Scientist: The target is a Gnat family acetyltransferase from Stappiaceae.

Target sequence: MPFTVNRANSIDCYEIAALLRRSIIELCTADHDGDPEKYEPWIANKTPDWVEKWIEGQGRVVAARDMQKVIGVAMASPDGEVLLNYVLPEARFTGVSKAMMRALEDYVRDNGRSEIRLKSTVTAARFYRSLGYVESDDKLTGMDVDGLWLKKALN

Starting binder: MEEEELEKEKKELRELLEKLIKISKNPSMREAFEEILEELDDGGPSEPALEKVYFRLMAVIDNSPFKEK

Predicted structure:
């Protein structure tokens, strides 16, 4: 499937918010069982207004597109933490997430950081290890929440 | 950015955090949201301070949640 990855544009904030909400509800059913009480906290900040703030803010939001359609969205903070990595259900296993991660790595390196970091579930760790991520004992946020912290050195 | 605009953004973050605390059933996440809310209330309304808060909030809400099951 041909696609491009570029910086997100705030004009796309409605399409991006819809992608995030749909991906969470449809792809992450193992986490929330389709139960609104479980997924509503997850989608609470996935609104066009918050997406617009993220795009216009200090971090980097990238979008993957098949033609004009947004099929993936990813984000990193200026401190080098990956905060989002979501694709549409139909864009899974197409190389979209990998391409978005490469774009974020380029951004973080160009922003003067020597590392990129993320919090992963155990299940997703295999994907990130295939991209060269390794376990880390440091956390960018300092929060004591569940997850496996991974990092990658950037050249 | 005007102080008024920063106070509006701070209020929007507070409302989001209060909603998350109210609707979240996971005790560890509620505790993290409460800690972030305290940081928001203790800080002044500046662009760097507010950005730090919403980045921390996103990090609590979002993992790389690829589940195969």
């Amino acid at each position: 499937m041909p696609f491009t990855v570029n910086r997100a544009n705030s004009i796309d904030c409605y399409e991006i918010a819809a992608l995030l909400r749909r991906s969470i509800i449809e792809l992450c059913t193992a986490d929330h069982d389709g139960d609104p009480e479980k997924y509503e906290p997850w989608i609470a900040n996935k609104t066009p207004d918050w997406v617009e703030k993220w795009i216009e803010g200090q971090g980097r939001v990238v979008a993957a597109r098949d033609m004009q359609k947004v099929i993936g969205v990813a984000m990193a903070s200026p401190d080098g933490e990956v905060l989002l990595n979501y694709v549409l259900p139909e864009a899974r296993f197409t190389g979209v997430s990998k391409a978005m991660m490469r774009a974020l790595e380029d951004y973080v390196r160009d922003n003067g950081r020597s590392e990129i970091r993320l919090k992963s579930t155990v299940t997703a760790a295999r994907f990130y290890r295939s991209l060269g991520y390794v376990e880390s004992d440091d956390k960018l946020t300092g929060m004591d929440v569940d997850g496996l912290w991974l990092k990658k050195a950037l050249n | 950015m005007e102080e008024e605009e920063l106070e509006k953004e701070k209020k929007e973050l507070r409302e989001l955090l209060e909603k998350l605390i109210k609707i979240s059933k996971n005790p560890s996440m509620r505790e993290a949201f409460e800690e972030i809310l305290e940081e928001l209330d203790d800080g002044g309304p500046s662009e760097p301070a507010l950005e730090k808060v919403y980045f921390r909030l996103m990090a609590v809400i979002d993992n790389s949640p690829f589940k195969e099951k």

Colleague: All structures and binding outcomes here are computed predictions, with no measured affinities behind them.

Scientist: If the starting binder, our first reference, acquires R56M/D62W, which way does binding move?

Colleague: Sharply downward, most likely, with no reliable pose. In the reference, binder D62 forms a salt bridge with target K46 and hydrogen bonds with target W42 and Y86. Tryptophan is bulky and uncharged, so it plausibly spoils that site, though R56M may contribute.

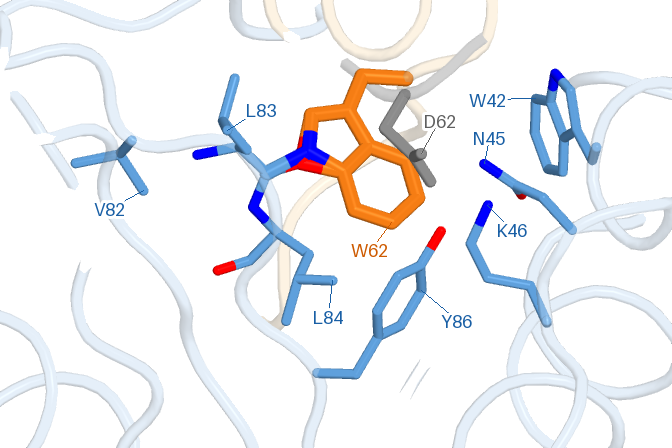
D62W near target W42, K46 and Y86, with the old side chain gray, the new one orange and target residues blue. These views use one predicted model apiece and draw its polar contacts as dashes; the text follows the consensus of the predictions, so the two can differ.

Scientist: Does binding get worse or better with E51Q/E68L?

Colleague: Most likely neither, so the reference stays. Binder Q51 still touches target Q58 but loses the hydrogen bond to its backbone. As the pose shifts, binder residue 68 trades target T123 for A124. Neither glutamate seems essential.

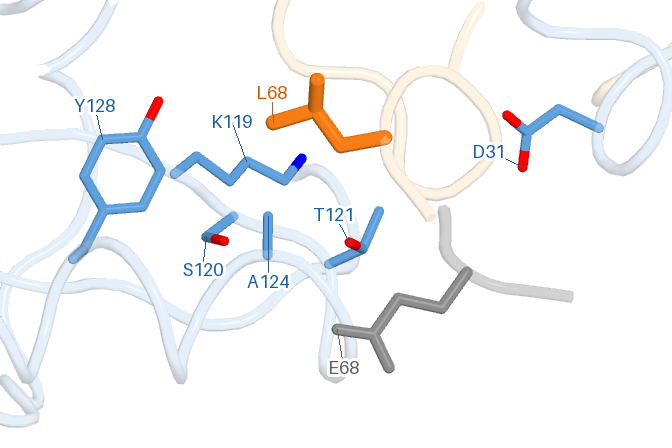
E68L near target T121 and A124, with the old binder laid onto the new pose.

Scientist: Does L20V/V60S/F66L weaken or strengthen the grip?

Colleague: It is predicted to weaken it greatly, leaving no dependable pose. In the reference, binder L20 rests against target P41 and A44, V60 against target M143, and F66 against target A124. Each substitution removes hydrophobic surface, but their effects cannot be separated.

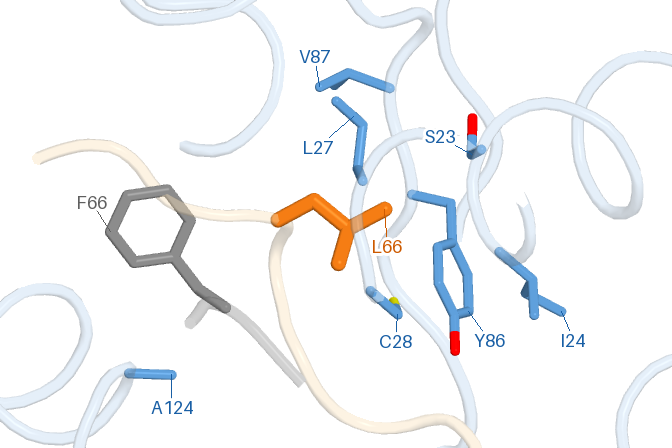
F66L near target L27, Y86 and A124.

Scientist: How does binding shift, if at all, with I23L/F55W/N63A?

Colleague: The prediction shifts downward. Binder L23 keeps the contacts with target E40 and P41, while A63 cannot hydrogen bond to target K119 as asparagine does. The larger binder W55 reaches target G59, but the pose moves and binder M58 leaves target M75, perhaps through crowding.

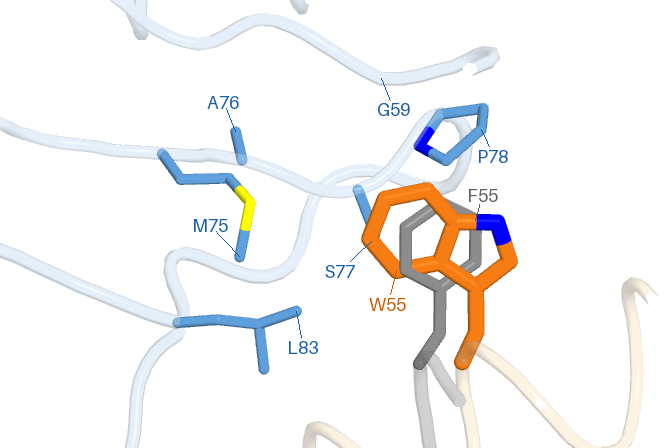
F55W near target G59, M75, P78 and L83.

Scientist: After R56K/N63D/F66R, does the binder attach better?

Colleague: No, it is expected to attach less well. Binder R66 finds target L27, N85 and Y86, but D63 loses the bond to target K119. Neighboring binder D62 also loses its hydrogen bonds to target W42 and Y86, which may outweigh the new contacts.

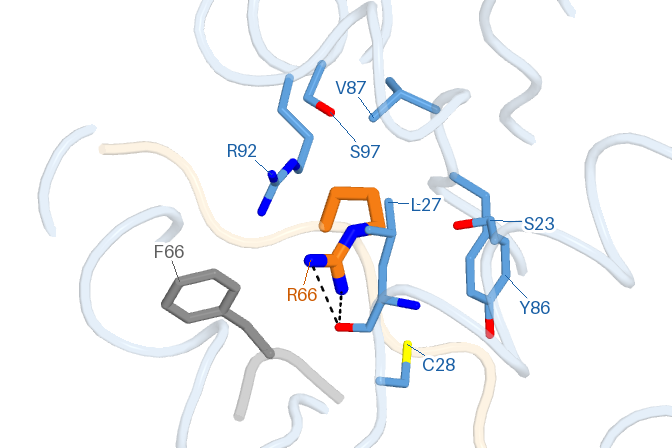
F66R near target L27 and Y86, with the old binder laid onto the new pose.

Scientist: Suppose the reference acquires I36V/R56Y. Where does binding go?

Colleague: Far downward, most likely, and the binder has no convincing placement. In the reference, binder I36 leans on target M143, which a shorter valine may cover poorly. Binder R56 only grazes target T141 and M143, so the contacts hardly explain a loss this large.

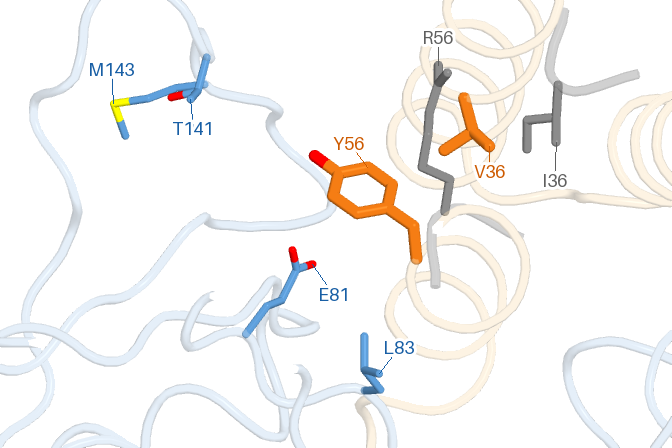
R56Y and I36V near target T141 and M143.

Scientist: Is binding worse or better with A32Y/E35T?

Colleague: Worse, most likely. Binder Y32 gains contact with target M143 and a hydrogen bond to the backbone of target D144, while the shorter T35 loses M143. The pose shifts and rearranges hydrogen bonds around target Q58 and K119, so the local gain may carry a cost elsewhere.

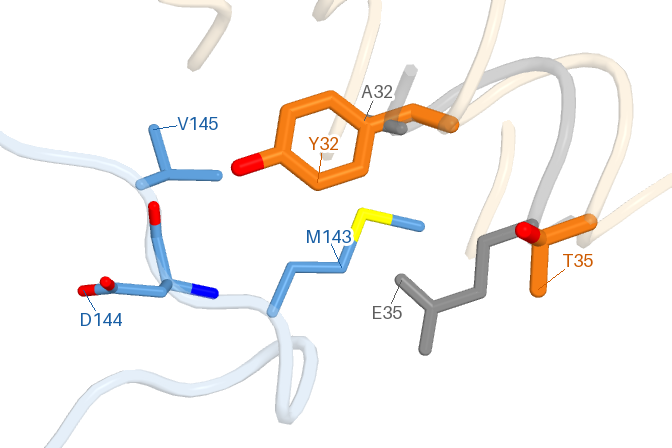
A32Y and E35T near target M143, D144 and V145.

Scientist: What does L20W/R56I/S64W do to the grip?

Colleague: It weakens it drastically in the prediction, and no trustworthy pose emerges. Reference binder S64 hydrogen bonds with target K119 and Y128, and L20 fits against target P41 and A44. Tryptophan may be too large at either position, and R56I is another possible cause.

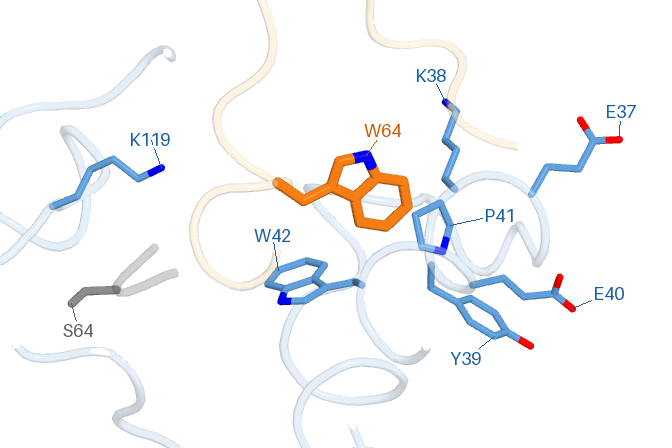
S64W near target P41, W42 and K119, with the variant laid onto the earlier design's pose.

Scientist: Does binding shift with E12L/E35Q?

Colleague: It is predicted to shift downward. Binder L12 cannot keep the salt bridge to target K53, and Q35 only brushes target M143. Binder L16 and L20 also lose target N45 and A44, respectively, suggesting that the charge pair helps seat the first helix.

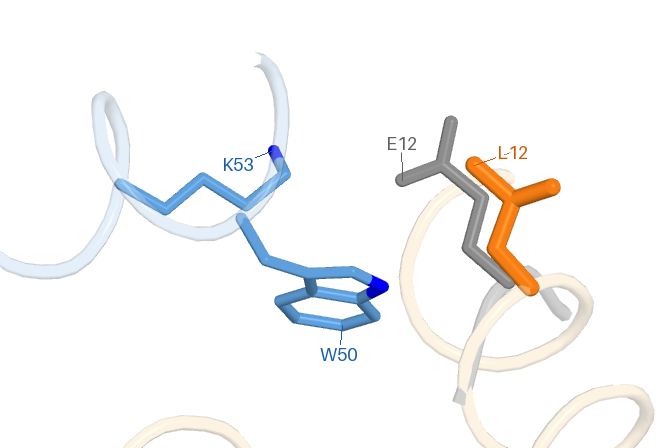
E12L near target W50 and K53.

Scientist: Does the binder attach better after E35L/D62A?

Colleague: No, much less well by prediction, with no settled pose. Alanine removes the binder carboxylate that serves target K46, W42 and Y86. That is a plausible cause, although E35L also alters a contact with target M143.

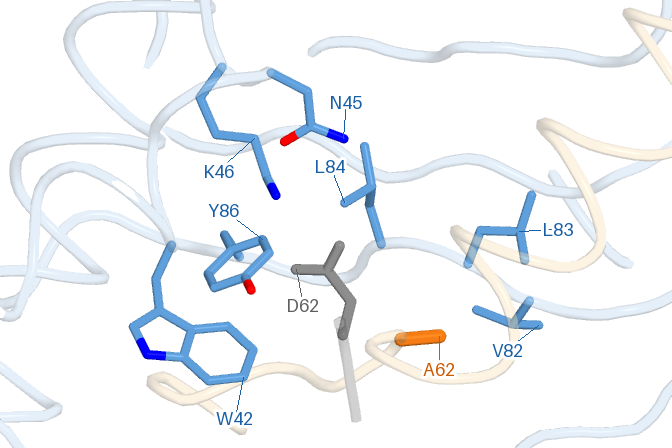
D62A near target W42, K46 and Y86.

Scientist: If the reference takes on K19Y/S28K, which way does binding move?

Colleague: Upward, most likely, and this variant becomes the reference. Binder K19 has no lasting target contact, whereas Y19 lays its ring against target A44 and hydrogen bonds to target E40. Binder K28 makes no stable contact, and bonds to target K119 and Y128 disappear elsewhere. Tyrosine is the likelier contributor, but it is not tested alone.

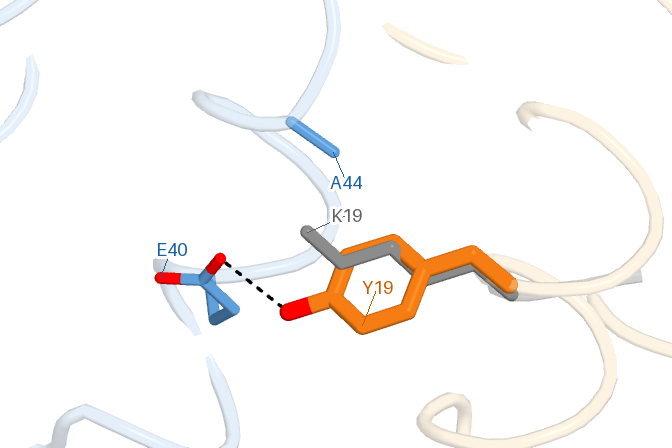
K19Y near target E40 and A44.

Scientist: Does M29F/K67N make binding worse or better?

Colleague: Most likely neither, so the reference is unchanged. Binder F29 adds contact with target V145, and residue 67 goes from skimming target W42 to skimming target L27. Extra hydrophobic contact at this edge appears to offer little.

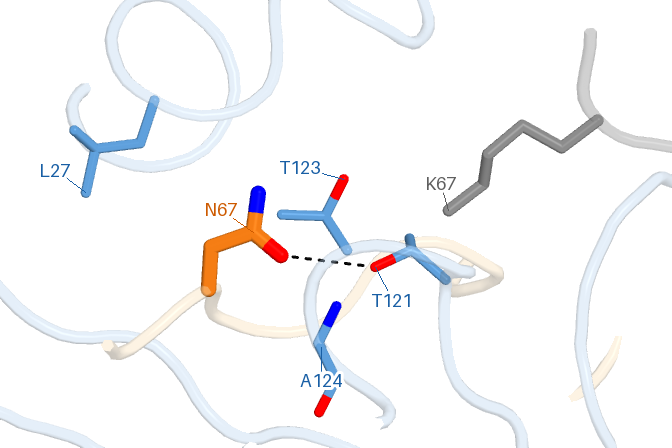
K67N near target L27 and T123, with the old binder laid onto the new pose.

Scientist: Is the grip weaker or stronger with E51D/F55W/P65G?

Colleague: Weaker, according to the prediction. The shorter binder D51 loses target Q58, and W55 gains target G59 but gives up M75. Binder G65 remains marginal to the interface. The pose shifts, as in the earlier variant with W55, hinting that phenylalanine fits this patch better.

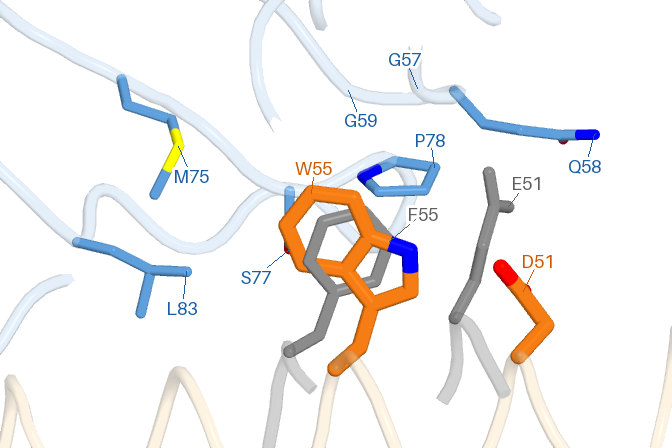
F55W and E51D near target Q58, G59, M75 and L83.

Scientist: How does binding shift with E9D/L16F/M58Q?

Colleague: The modelled binding shifts steeply downward. Binder D9 gains a salt bridge to target K53, and F16 keeps leucine's partners. Binder Q58 hydrogen bonds to target N45 but loses target M75 and L84, and binder Y19 disengages as the pose moves. A polar amide probably suits that hydrophobic pocket poorly, though the bulk of F16 could also matter.

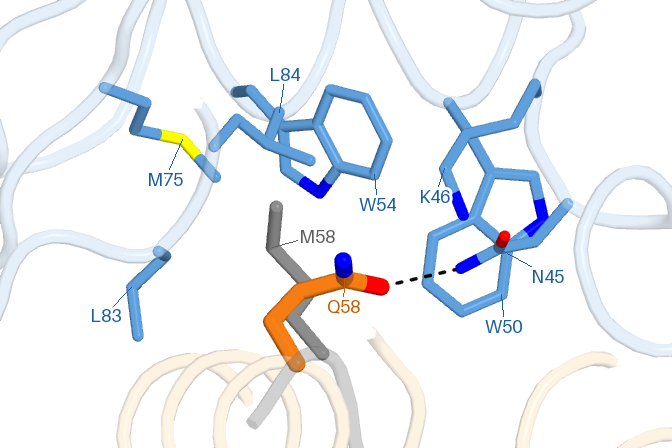
M58Q near target N45, W54, M75 and L84.

Scientist: After E12D/Y54F/D62E, does the binder attach better?

Colleague: Yes, it is predicted to, and this becomes the reference. Binder D12 keeps the salt bridge to target K53 and adds contact with target W50. Binder F54 stays against target W50 and W54 without needing a hydroxyl. In a shifted pose, binder E62 retains target K46 and reaches L83, but loses the bond to Y86. Keeping the charges while adjusting their reach may help, though no substitution can take sole credit.

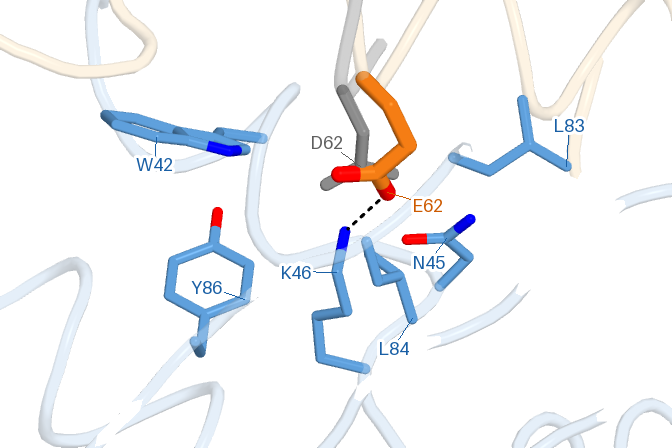
D62E near target K46, L83, L84 and Y86.

Scientist: And if the reference acquires M58I/S64P, where does binding go?

Colleague: Upward, most likely, making this the reference. Binder I58 loses target L84 but keeps hydrophobic contact with target W54, M75 and L83. Binder S64 has no consistent partner by now, whereas P64 sits against target W42. Proline may steady the tail, where binder F66 now meets target D31. Binder E62 also regains target Y86.

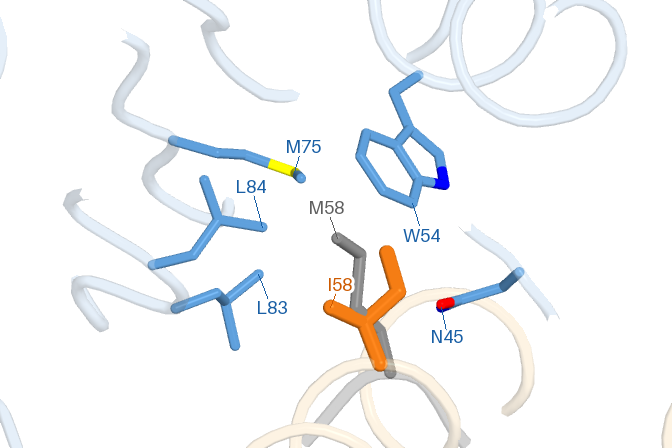
M58I near target W54, M75 and L83.

Scientist: Which design is best overall?

Colleague: That one, carrying E12D/K19Y/S28K/Y54F/M58I/D62E/S64P. It has a confidently modelled interface and is predicted to bind far better than the start.

Final binder: MEEEELEKEKKDLRELLEYLIKISKNPKMREAFEEILEELDDGGPSEPALEKVFFRLIAVIENPPFKEK

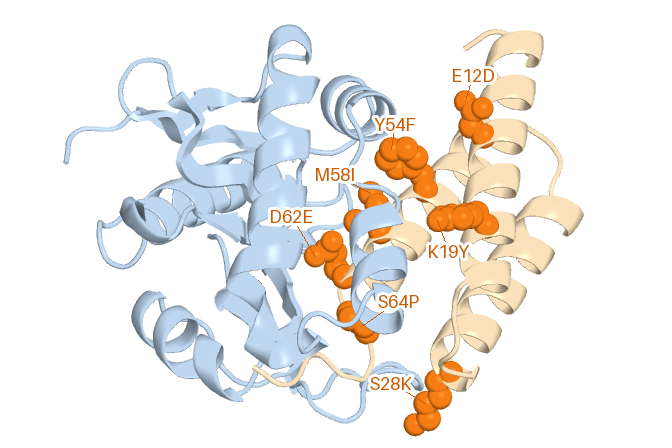
The final complex, with the target pale blue, the binder pale orange and side chains that differ from the start as orange spheres.

Scientist: What does this target want from a binder?

Colleague: The predictions favor acidic residues at binder positions 12 and 62, paired with target K53 and K46, alongside well-fitted hydrophobic side chains. On the binder's first helix, L13, L16, Y19, L20 and I23 cover target E40, P41, A44 and W50. On its third, F54, F55 and I58 cover target W54, M75, P78 and L83, while V60 meets target M143 and I61 meets target W42. The binder's tail also gathers around that tryptophan through P64, F66 and K67.

The predictions argue against removing either acid, putting a polar residue at binder position 58, shrinking the hydrophobic residues at 20, 36 or 60, or placing tryptophan at 20, 55 or 64. Every variant changing binder E35 or R56 also fares worse, so both are best kept. Because substitutions always come in groups, these preferences remain inferences.